The target was a SAM domain-containing protein from Protostomia.

Target sequence: MHVAPAAARCAEPSQWSIEEVVQHISDTDTGLGAYLDLFRRHEIDGKAFLLLNSEMMMKYMGLKLGPVLKLCNIIEKLRARLK

Starting minibinder: SGEEEEELSADELKDLLKEMLDFIKEELPGDKDLKKKVKKAIKSDNAKVLKKALEELFREVMKKLAEQ

The predicted pose of the binder on its target:
């Protein structure tokens, strides 16, 4: 069977590097491409990514509500995989 | 802990609700109920009413996104 698994990067999102977080965002929603550098600047690795909430993203990262809604959805789906 | 919190003004909260309306139009275009709720909320001039509506609508939008 030659099928690439969806979890080719580190299986544990909390262990993701900054670039693995950035790659996941880019793969999940191409409309978030303008914000990838922001995650690099703030050094958001997998552990930090899973701890973000809407207030942190809007207040400390300067994100508008639209991108925040998309990012919160991505984060919630990742959290659901960690149960 | 011990960090100061700033309260958003009614005008700032209306701007956020306008952003949410734009988001719904783009990402959840078939959900007329959500659009109607946001449009109704924007009519208030009371910051506490606006903030509560924003929080409730944020949760509703997140739920709809998760169902996609």
């Amino acid at each position: 069977m030659h099928v690439a698994p969806a979890a080719a990067r580190c299986a544990e999102p909390s262990q993701w590097s900054i670039e693995e977080v950035v790659q996941h965002i880019s793969d999940t929603d191409t409309g978030l491409g303008a914000y990838l550098d922001l995650f690099r600047r703030h050094e958001i690795d997998g552990k930090a990514f899973l701890l973000l909430n809407s207030e942190m993203m809007m207040k400390y990262m300067g994100l508008k509500l639209g991108p925040v809604l998309k990012l919160c959805n991505i984060i919630e789906k990742l959290r659901a995989r960690l149960k | 802990s011990g960090e100061e919190e700033e309260e958003l003004s009614a005008d700032e909260l209306k701007d956020l609700l306008k952003e949410m309306l734009d988001f719904i139009k783009e990402e959840l275009p078939g959900d007329k109920d959500l659009k109607k709720k946001v449009k109704k909320a924007i009519k208030s001039d009371n910051a506490k009413v606006l903030k509560k509506a924003l929080e409730e609508l944020f949760r509703e939008v997140m739920k709809k996104l998760a169902e996609q």

All structures and binding effects here came from computation rather than measurement.

The first mutant, A53S, was predicted to leave binding about the same. Binder Ala53, in helix 3, had no steady contact with the target, and serine made none either, so the added hydroxyl apparently had nothing to engage. The starting design remained the parent sequence.

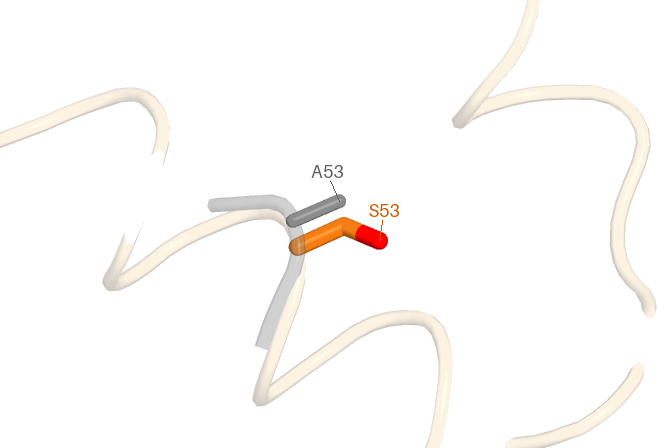
A53S, with no target residue near enough to draw; close-ups show old side chains in gray, new ones in orange and target residues in blue. Each close-up shows one of several predicted models, with close polar atoms joined by dashes; the text goes by what most predictions agree on, which may be fewer bonds.

The G2P/E4M mutant's engagement with the target likely intensified, according to the prediction. Both positions lay in the binder's N-terminal loop, and neither held a steady contact before or after, so the contacts did not explain the gain. Proline restricts a backbone and methionine removed a negative charge, but the two effects were not separated. This mutant became the parent sequence.

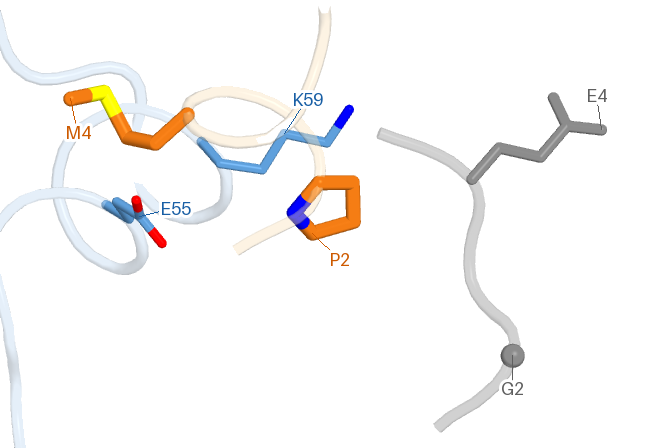
G2P/E4M near target Glu55 and Lys59, with the old binder laid onto the new pose.

Modelling indicated that E5M/M20W/F23Q greatly weakened the interface, and no reliable bound arrangement emerged. In the parent sequence, loop residue Glu5 only grazed target Glu55. On binder helix 1, Met20 rested on target Leu65, and Phe23 lay against target Gly66, Leu69 and Lys70. A bulky tryptophan may have crowded this patch, or polar glutamine may have covered it poorly. All three mutations were dropped.

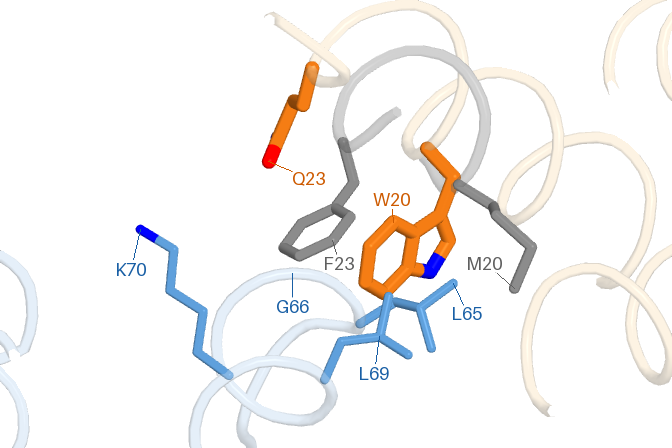
M20W and F23Q laid onto the earlier pose, with target Leu65, Gly66, Leu69 and Lys70.

The E6K/F23L mutant was predicted to bind far less tightly than the parent sequence, and was set aside. Binder position 6 only brushed target Lys59 with either side chain, although lysine brought a like charge there. Leu23 still reached target Gly66, Leu69 and Lys70. With the partners unchanged, a poorer fit by the smaller leucine was plausible, but this pair alone could not establish it.

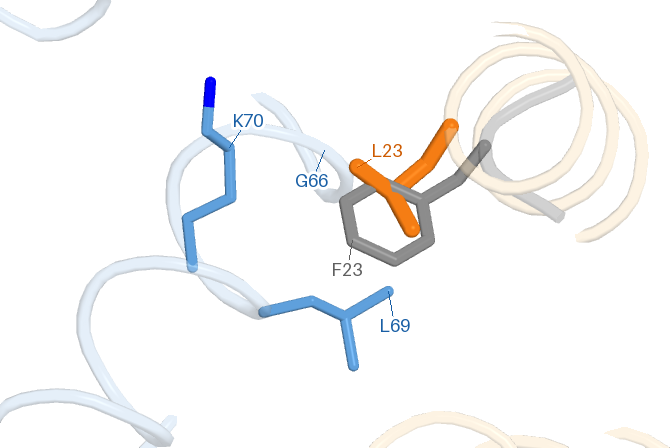
F23L beside target Gly66, Leu69 and Lys70.

D31N/E67K rendered the binder more potent in the prediction, and both mutations were carried forward. Neither loop position 31 nor helix 3 position 67 steadily touched the target, before or after. Elsewhere, binder Leu16 gained packing against target Met58. The pair made the binder less negative, which might have suited the lysines on this face of the target, but any benefit appeared to be indirect.

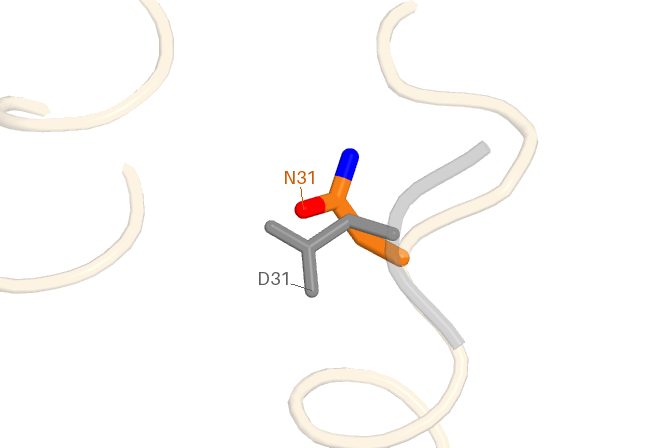
D31N, with no target residue close enough to be drawn.

What F58W produced was tighter predicted binding. Binder Phe58, in helix 3, had lain against target Ser54, Leu65, Val68, Leu69 and Cys72. Tryptophan kept all of these except Cys72, and its broader ring probably covered the largely hydrophobic patch more fully despite having fewer partners. Binder Leu16 also shifted from target Met58 to target Leu65, and binder Glu5 came close to the like-charged target Glu55. Trp58 joined the parent sequence.

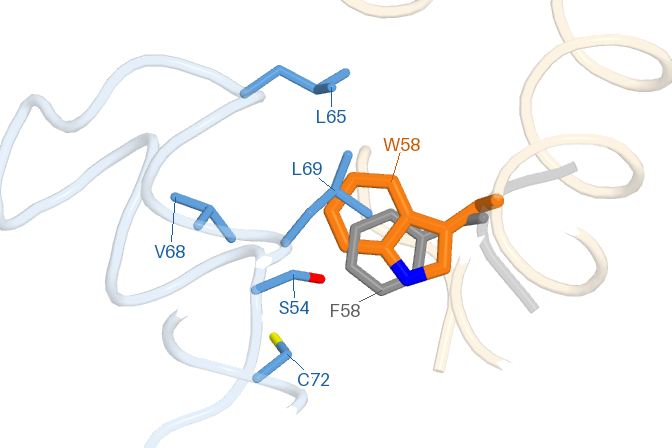
F58W among target Ser54, Leu65, Val68, Leu69 and Cys72.

Predicted engagement remained about steady for the E5Q/E6R mutant, which was not kept. Binder Glu5 had pressed against target Glu55 despite their shared charge, while binder Glu6 had formed a salt bridge with target Lys59. Neither new residue held a steady contact. Losing a repulsion may have offset losing an attraction, or these loop contacts may simply have counted for little.

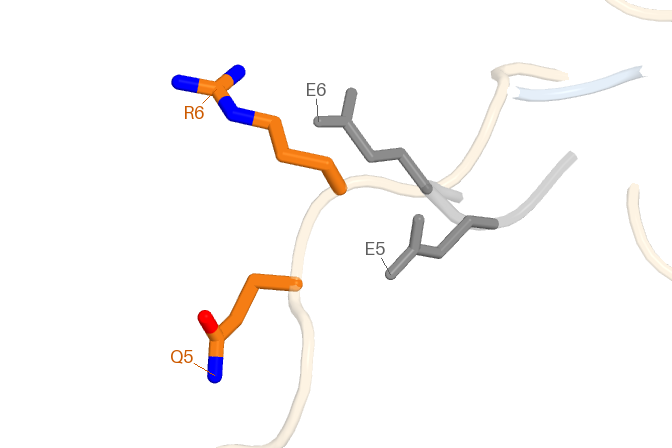
E5Q/E6R, with the old binder laid onto the new pose and no target residue near enough to draw.

The model had E19I/L65M weakening the interface severely, with no dependable placement of the binder. Glu19, on binder helix 1, had packed against target Leu65 and hydrogen-bonded to its backbone, a bond that an isoleucine side chain cannot make. The binder's own Leu65, on helix 3, had touched target Leu69 and Asn73, where flexible methionine may have fitted less well. Either could have been responsible, and both were discarded.

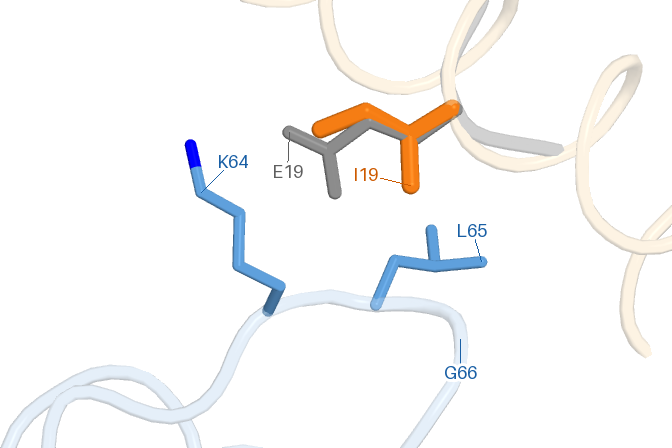
E19I laid onto the earlier pose, with target Lys64, Leu65 and Gly66.

The modelled complex with M20E/F23Y was much weaker than that of the parent sequence, and its geometry was uncertain. Glutamate put a charge where binder Met20 had made a nonpolar contact with target Leu65. Tyrosine added a hydroxyl to the ring that had covered target Gly66, Leu69 and Lys70. Burying either polar group could have been costly, and neither mutation was retained.

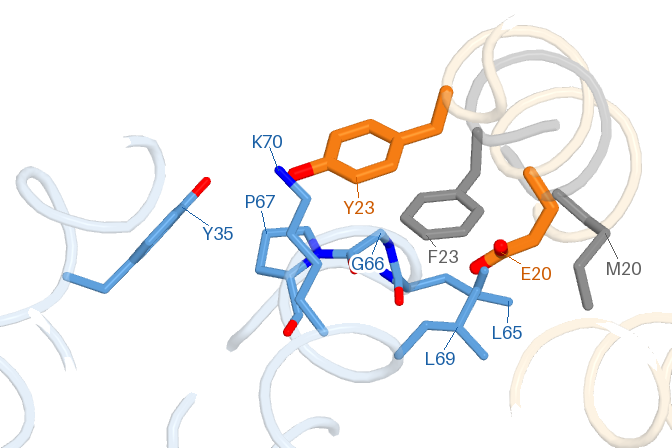
M20E/F23Y laid onto the earlier pose, with target Tyr35, Leu65, Gly66, Pro67, Leu69 and Lys70.

F23L on its own made the binder far less potent in the calculation. Leucine again touched target Gly66, Leu69 and Lys70, and the only loss elsewhere was the like-charge approach of binder Glu5 to target Glu55. Being hydrophobic and reaching the same neighbours was evidently not enough. Glycine leaves the surface of a helix exposed, and a flat ring probably lay over it better than a branched side chain could. The parent sequence kept Phe23.

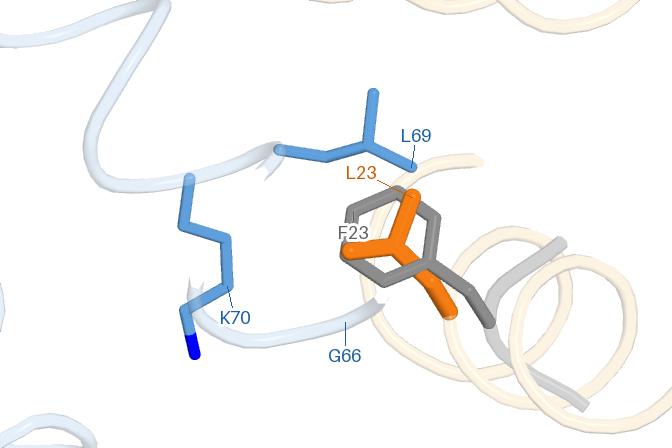
F23L against target Gly66, Leu69 and Lys70.

F23Y/A66S gave much weaker predicted binding and no trustworthy complex, so it was dropped. Binder Ala66, in helix 3, had only skimmed target Asn73 and Lys77, which made the change at Phe23 the likelier cause, though tyrosine was not tested alone. Since tyrosine retains the ring, the site over target Gly66, Leu69 and Lys70 may have lacked room or a partner for the hydroxyl.

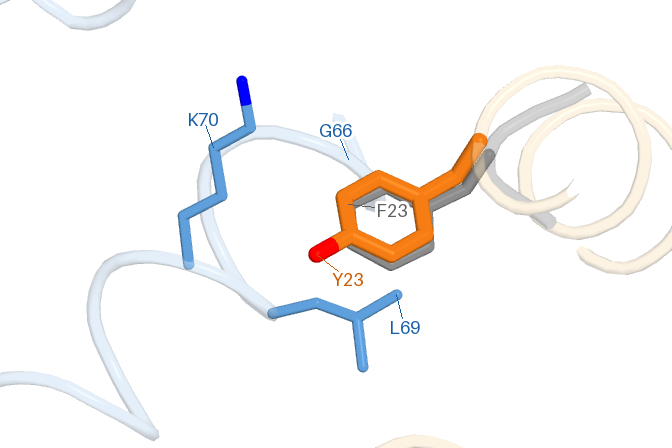
F23Y with target Gly66, Leu69 and Lys70.

The E5Y mutant's hold on the target was expected to stay much the same. Tyrosine removed the like-charge contact between binder Glu5 and target Glu55 but found no steady partner of its own, and the salt bridge from binder Glu6 to target Lys59 disappeared too. As with E5Q/E6R, the loop gave up both contacts at little apparent cost. The parent sequence was unchanged.

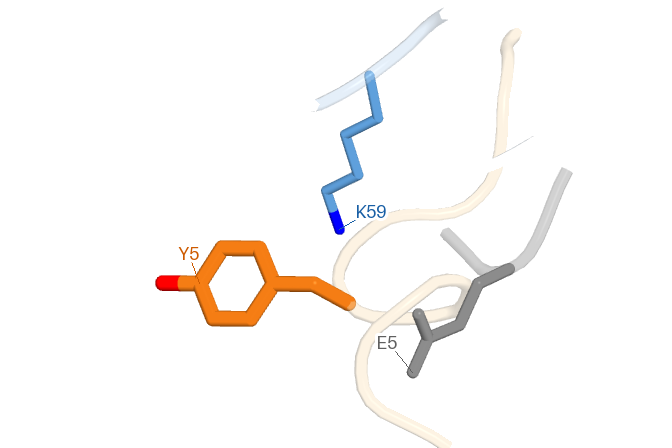
E5Y near target Lys59, with the old binder laid onto the new pose.

Modelling showed E3P/M4N/E19Q strengthening the interface. Binder Glu3 had only brushed target Ser54 and Glu55, whereas proline settled against target Glu55 and Met58. Binder Asn4 lightly touched target Glu55, where methionine had made no steady contact. Gln19 preserved both the packing on target Leu65 and the hydrogen bond to its backbone, so that bond did not require a charge. The new proline packing may have helped, but no mutation was isolated. All three entered the parent sequence.

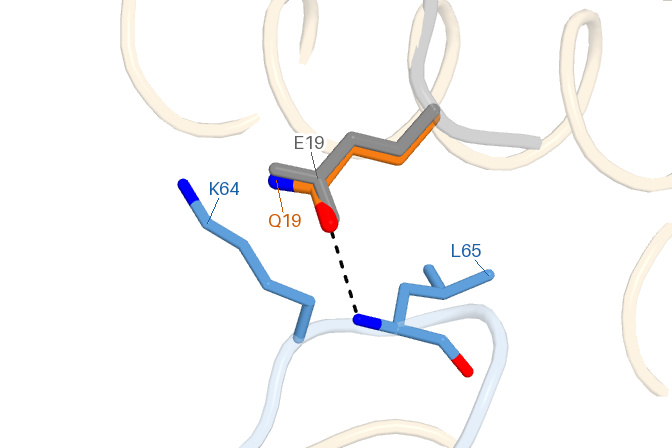
E19Q beside target Lys64 and Leu65.

The F23L/L65V mutant was computed to bind far more weakly than the parent sequence, with no convincing docked structure, and was not adopted. Shortening binder Leu65 to valine could have loosened its contact with target Leu69 and Asn73. However, F23L alone had already caused a large predicted loss, so the mutant revealed little about valine.

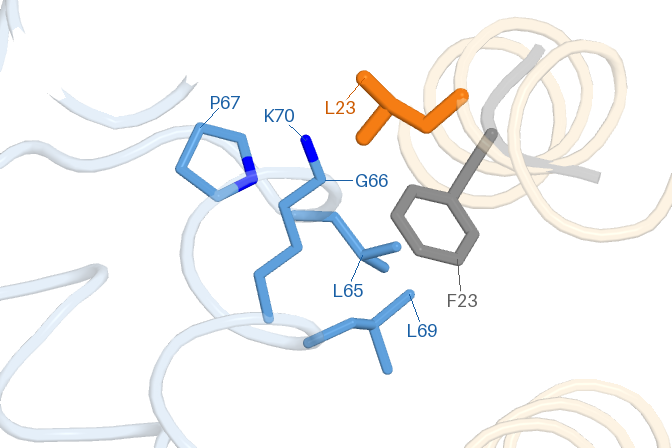
F23L laid onto the earlier pose, with target Leu65, Gly66, Pro67, Leu69 and Lys70.

F23L/I24V left the binder much less potent in the model and was also discarded. Leu23 remained against target Gly66, Leu69 and Lys70, while neighbouring position 24 in binder helix 1 had no steady target contact as either isoleucine or valine. Trimming that neighbour did not appear to make up for the missing ring.

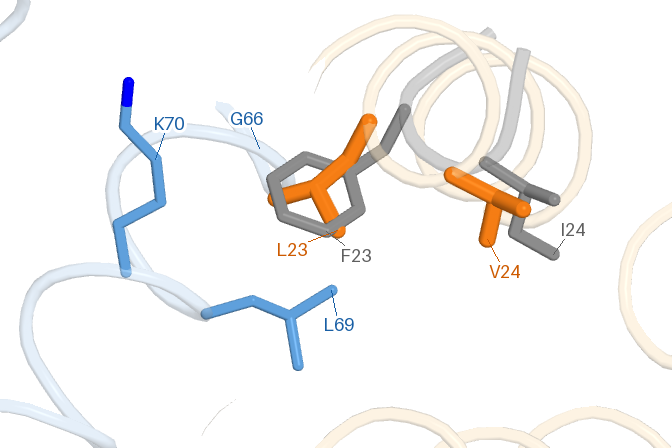
F23L/I24V with target Gly66, Leu69 and Lys70.

What E5Q/E6R/E27R produced was a steep fall in predicted binding, with the binder's position left in doubt. Binder Glu5 had touched target Glu55 and binder Glu6 had grazed target Lys59, but the same two loop mutations had been roughly neutral in an earlier parent sequence. That pointed to Glu27, in binder helix 1, which packed against target Lys70 and formed a salt bridge with it. Arginine presumably turned that attraction into repulsion. None of the three was kept.

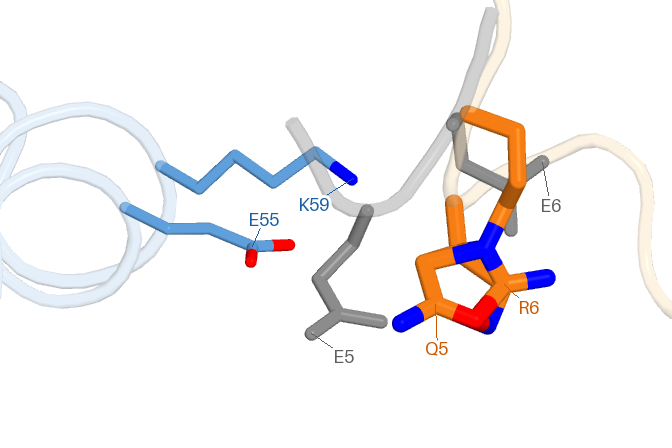
E5Q and E6R laid onto the earlier pose, with target Glu55 and Lys59.

The F23L/A53S mutant's predicted engagement faded sharply, and no credible bound structure was obtained. Binder position 53 had no steady target contact, and serine there had earlier made little difference. The loss therefore most likely came from removing the Phe23 ring from target Gly66, Leu69 and Lys70. The parent sequence stayed in place.

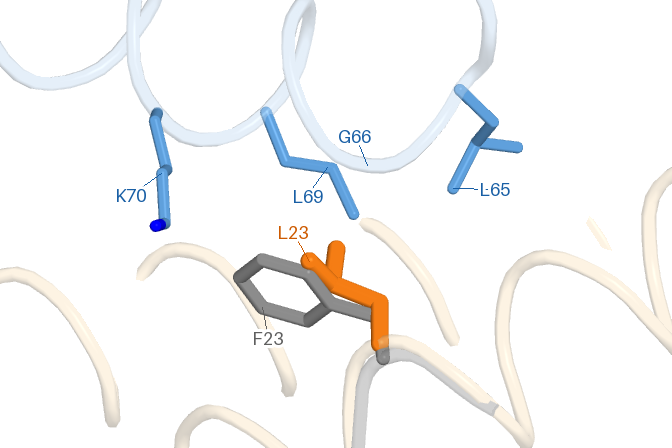
F23L laid onto the earlier pose, with target Leu65, Gly66, Leu69 and Lys70.

In the model, N4L/A66E left the interface about as strong as before. Binder Leu4 lost the light touch that asparagine had made on target Glu55. Binder Glu66, like alanine, only skimmed target Asn73 and Lys77, and formed no salt bridge with the lysine. Binder Pro3 gained packing on target Ser54, and binder Gln19 on target Lys64, without a clear net benefit. The mutations were not carried forward.

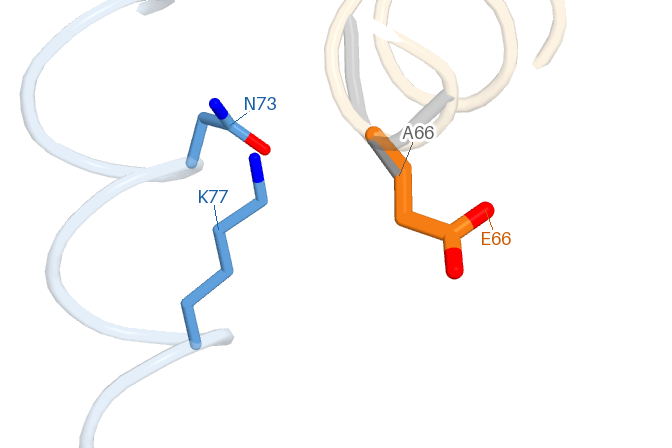
A66E near target Asn73 and Lys77.

The complex with P2A/F23A was predicted to be far weaker than that of the parent sequence, and could not be modelled with confidence. Binder Pro2 had only grazed target Ser54, whereas alanine at position 23 left just a methyl group to cover target Gly66, Leu69 and Lys70. Loss of the ring was the likelier cause, in line with the other mutations there, and the pair was dropped.

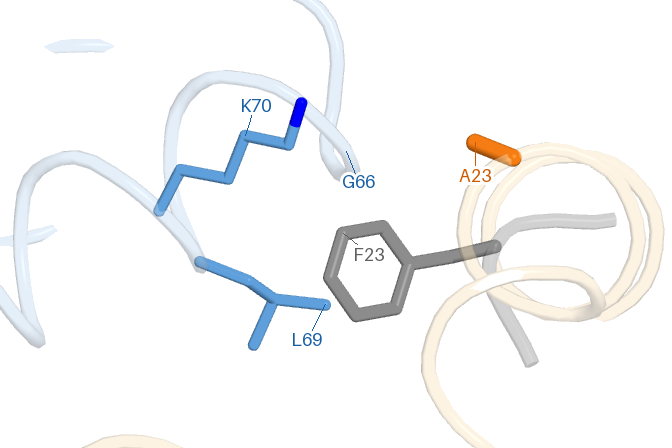
F23A laid onto the earlier pose, with target Gly66, Leu69 and Lys70.

The best design overall was the E3P/M4N/E19Q mutant, which differed from the start by G2P/E3P/E4N/E19Q/D31N/F58W/E67K. It was predicted to bind far better than the starting design, through a confidently modelled interface.

Final sequence: SPPNEEELSADELKDLLKQMLDFIKEELPGNKDLKKKVKKAIKSDNAKVLKKALEELWREVMKKLAKQ

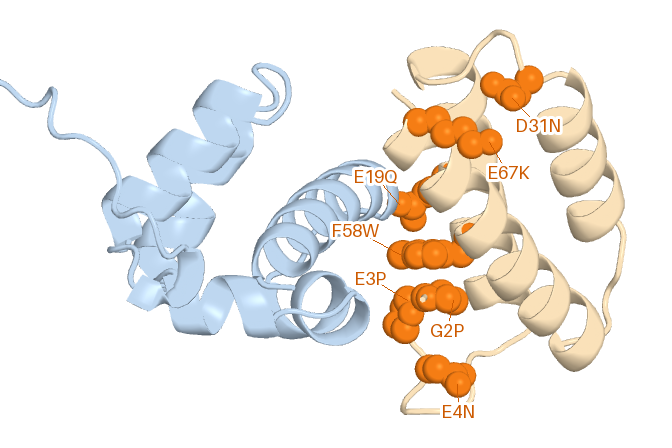
The final complex, with the target in pale blue, the binder in pale orange and side chains that differ from the start as orange spheres.

The predictions favored a binder that covered the target's Leu65 to Asn73 stretch with helices 1 and 3. At binder position 23 they favored phenylalanine over target Gly66, Leu69 and Lys70: every mutant with leucine, tyrosine, glutamine or alanine there fared far worse, although only leucine was tested alone. At binder position 58, tryptophan was preferred to phenylalanine against target Ser54, Leu65, Val68 and Leu69. Binder Leu16, Met20, Val61, Met62 and Leu65 completed the nonpolar surface around target Leu65 and Leu69, though their individual contributions were not established.

At the rim, the models supported glutamate at binder position 27 to pair with target Lys70, and glutamine or glutamate at position 19 to hydrogen-bond to the backbone of target Leu65. The N-terminal loop was more forgiving at positions 4 to 6, and in the final model it placed binder Pro3 against target Glu55 and Met58, with a backbone hydrogen bond from binder Ser1 to target Ser54. Above all, the predictions argued against replacing binder Phe23. Less directly, they argued against a positive charge facing target Lys70, a side chain unable to hydrogen-bond at binder position 19, and a charged or very bulky one at binder position 20.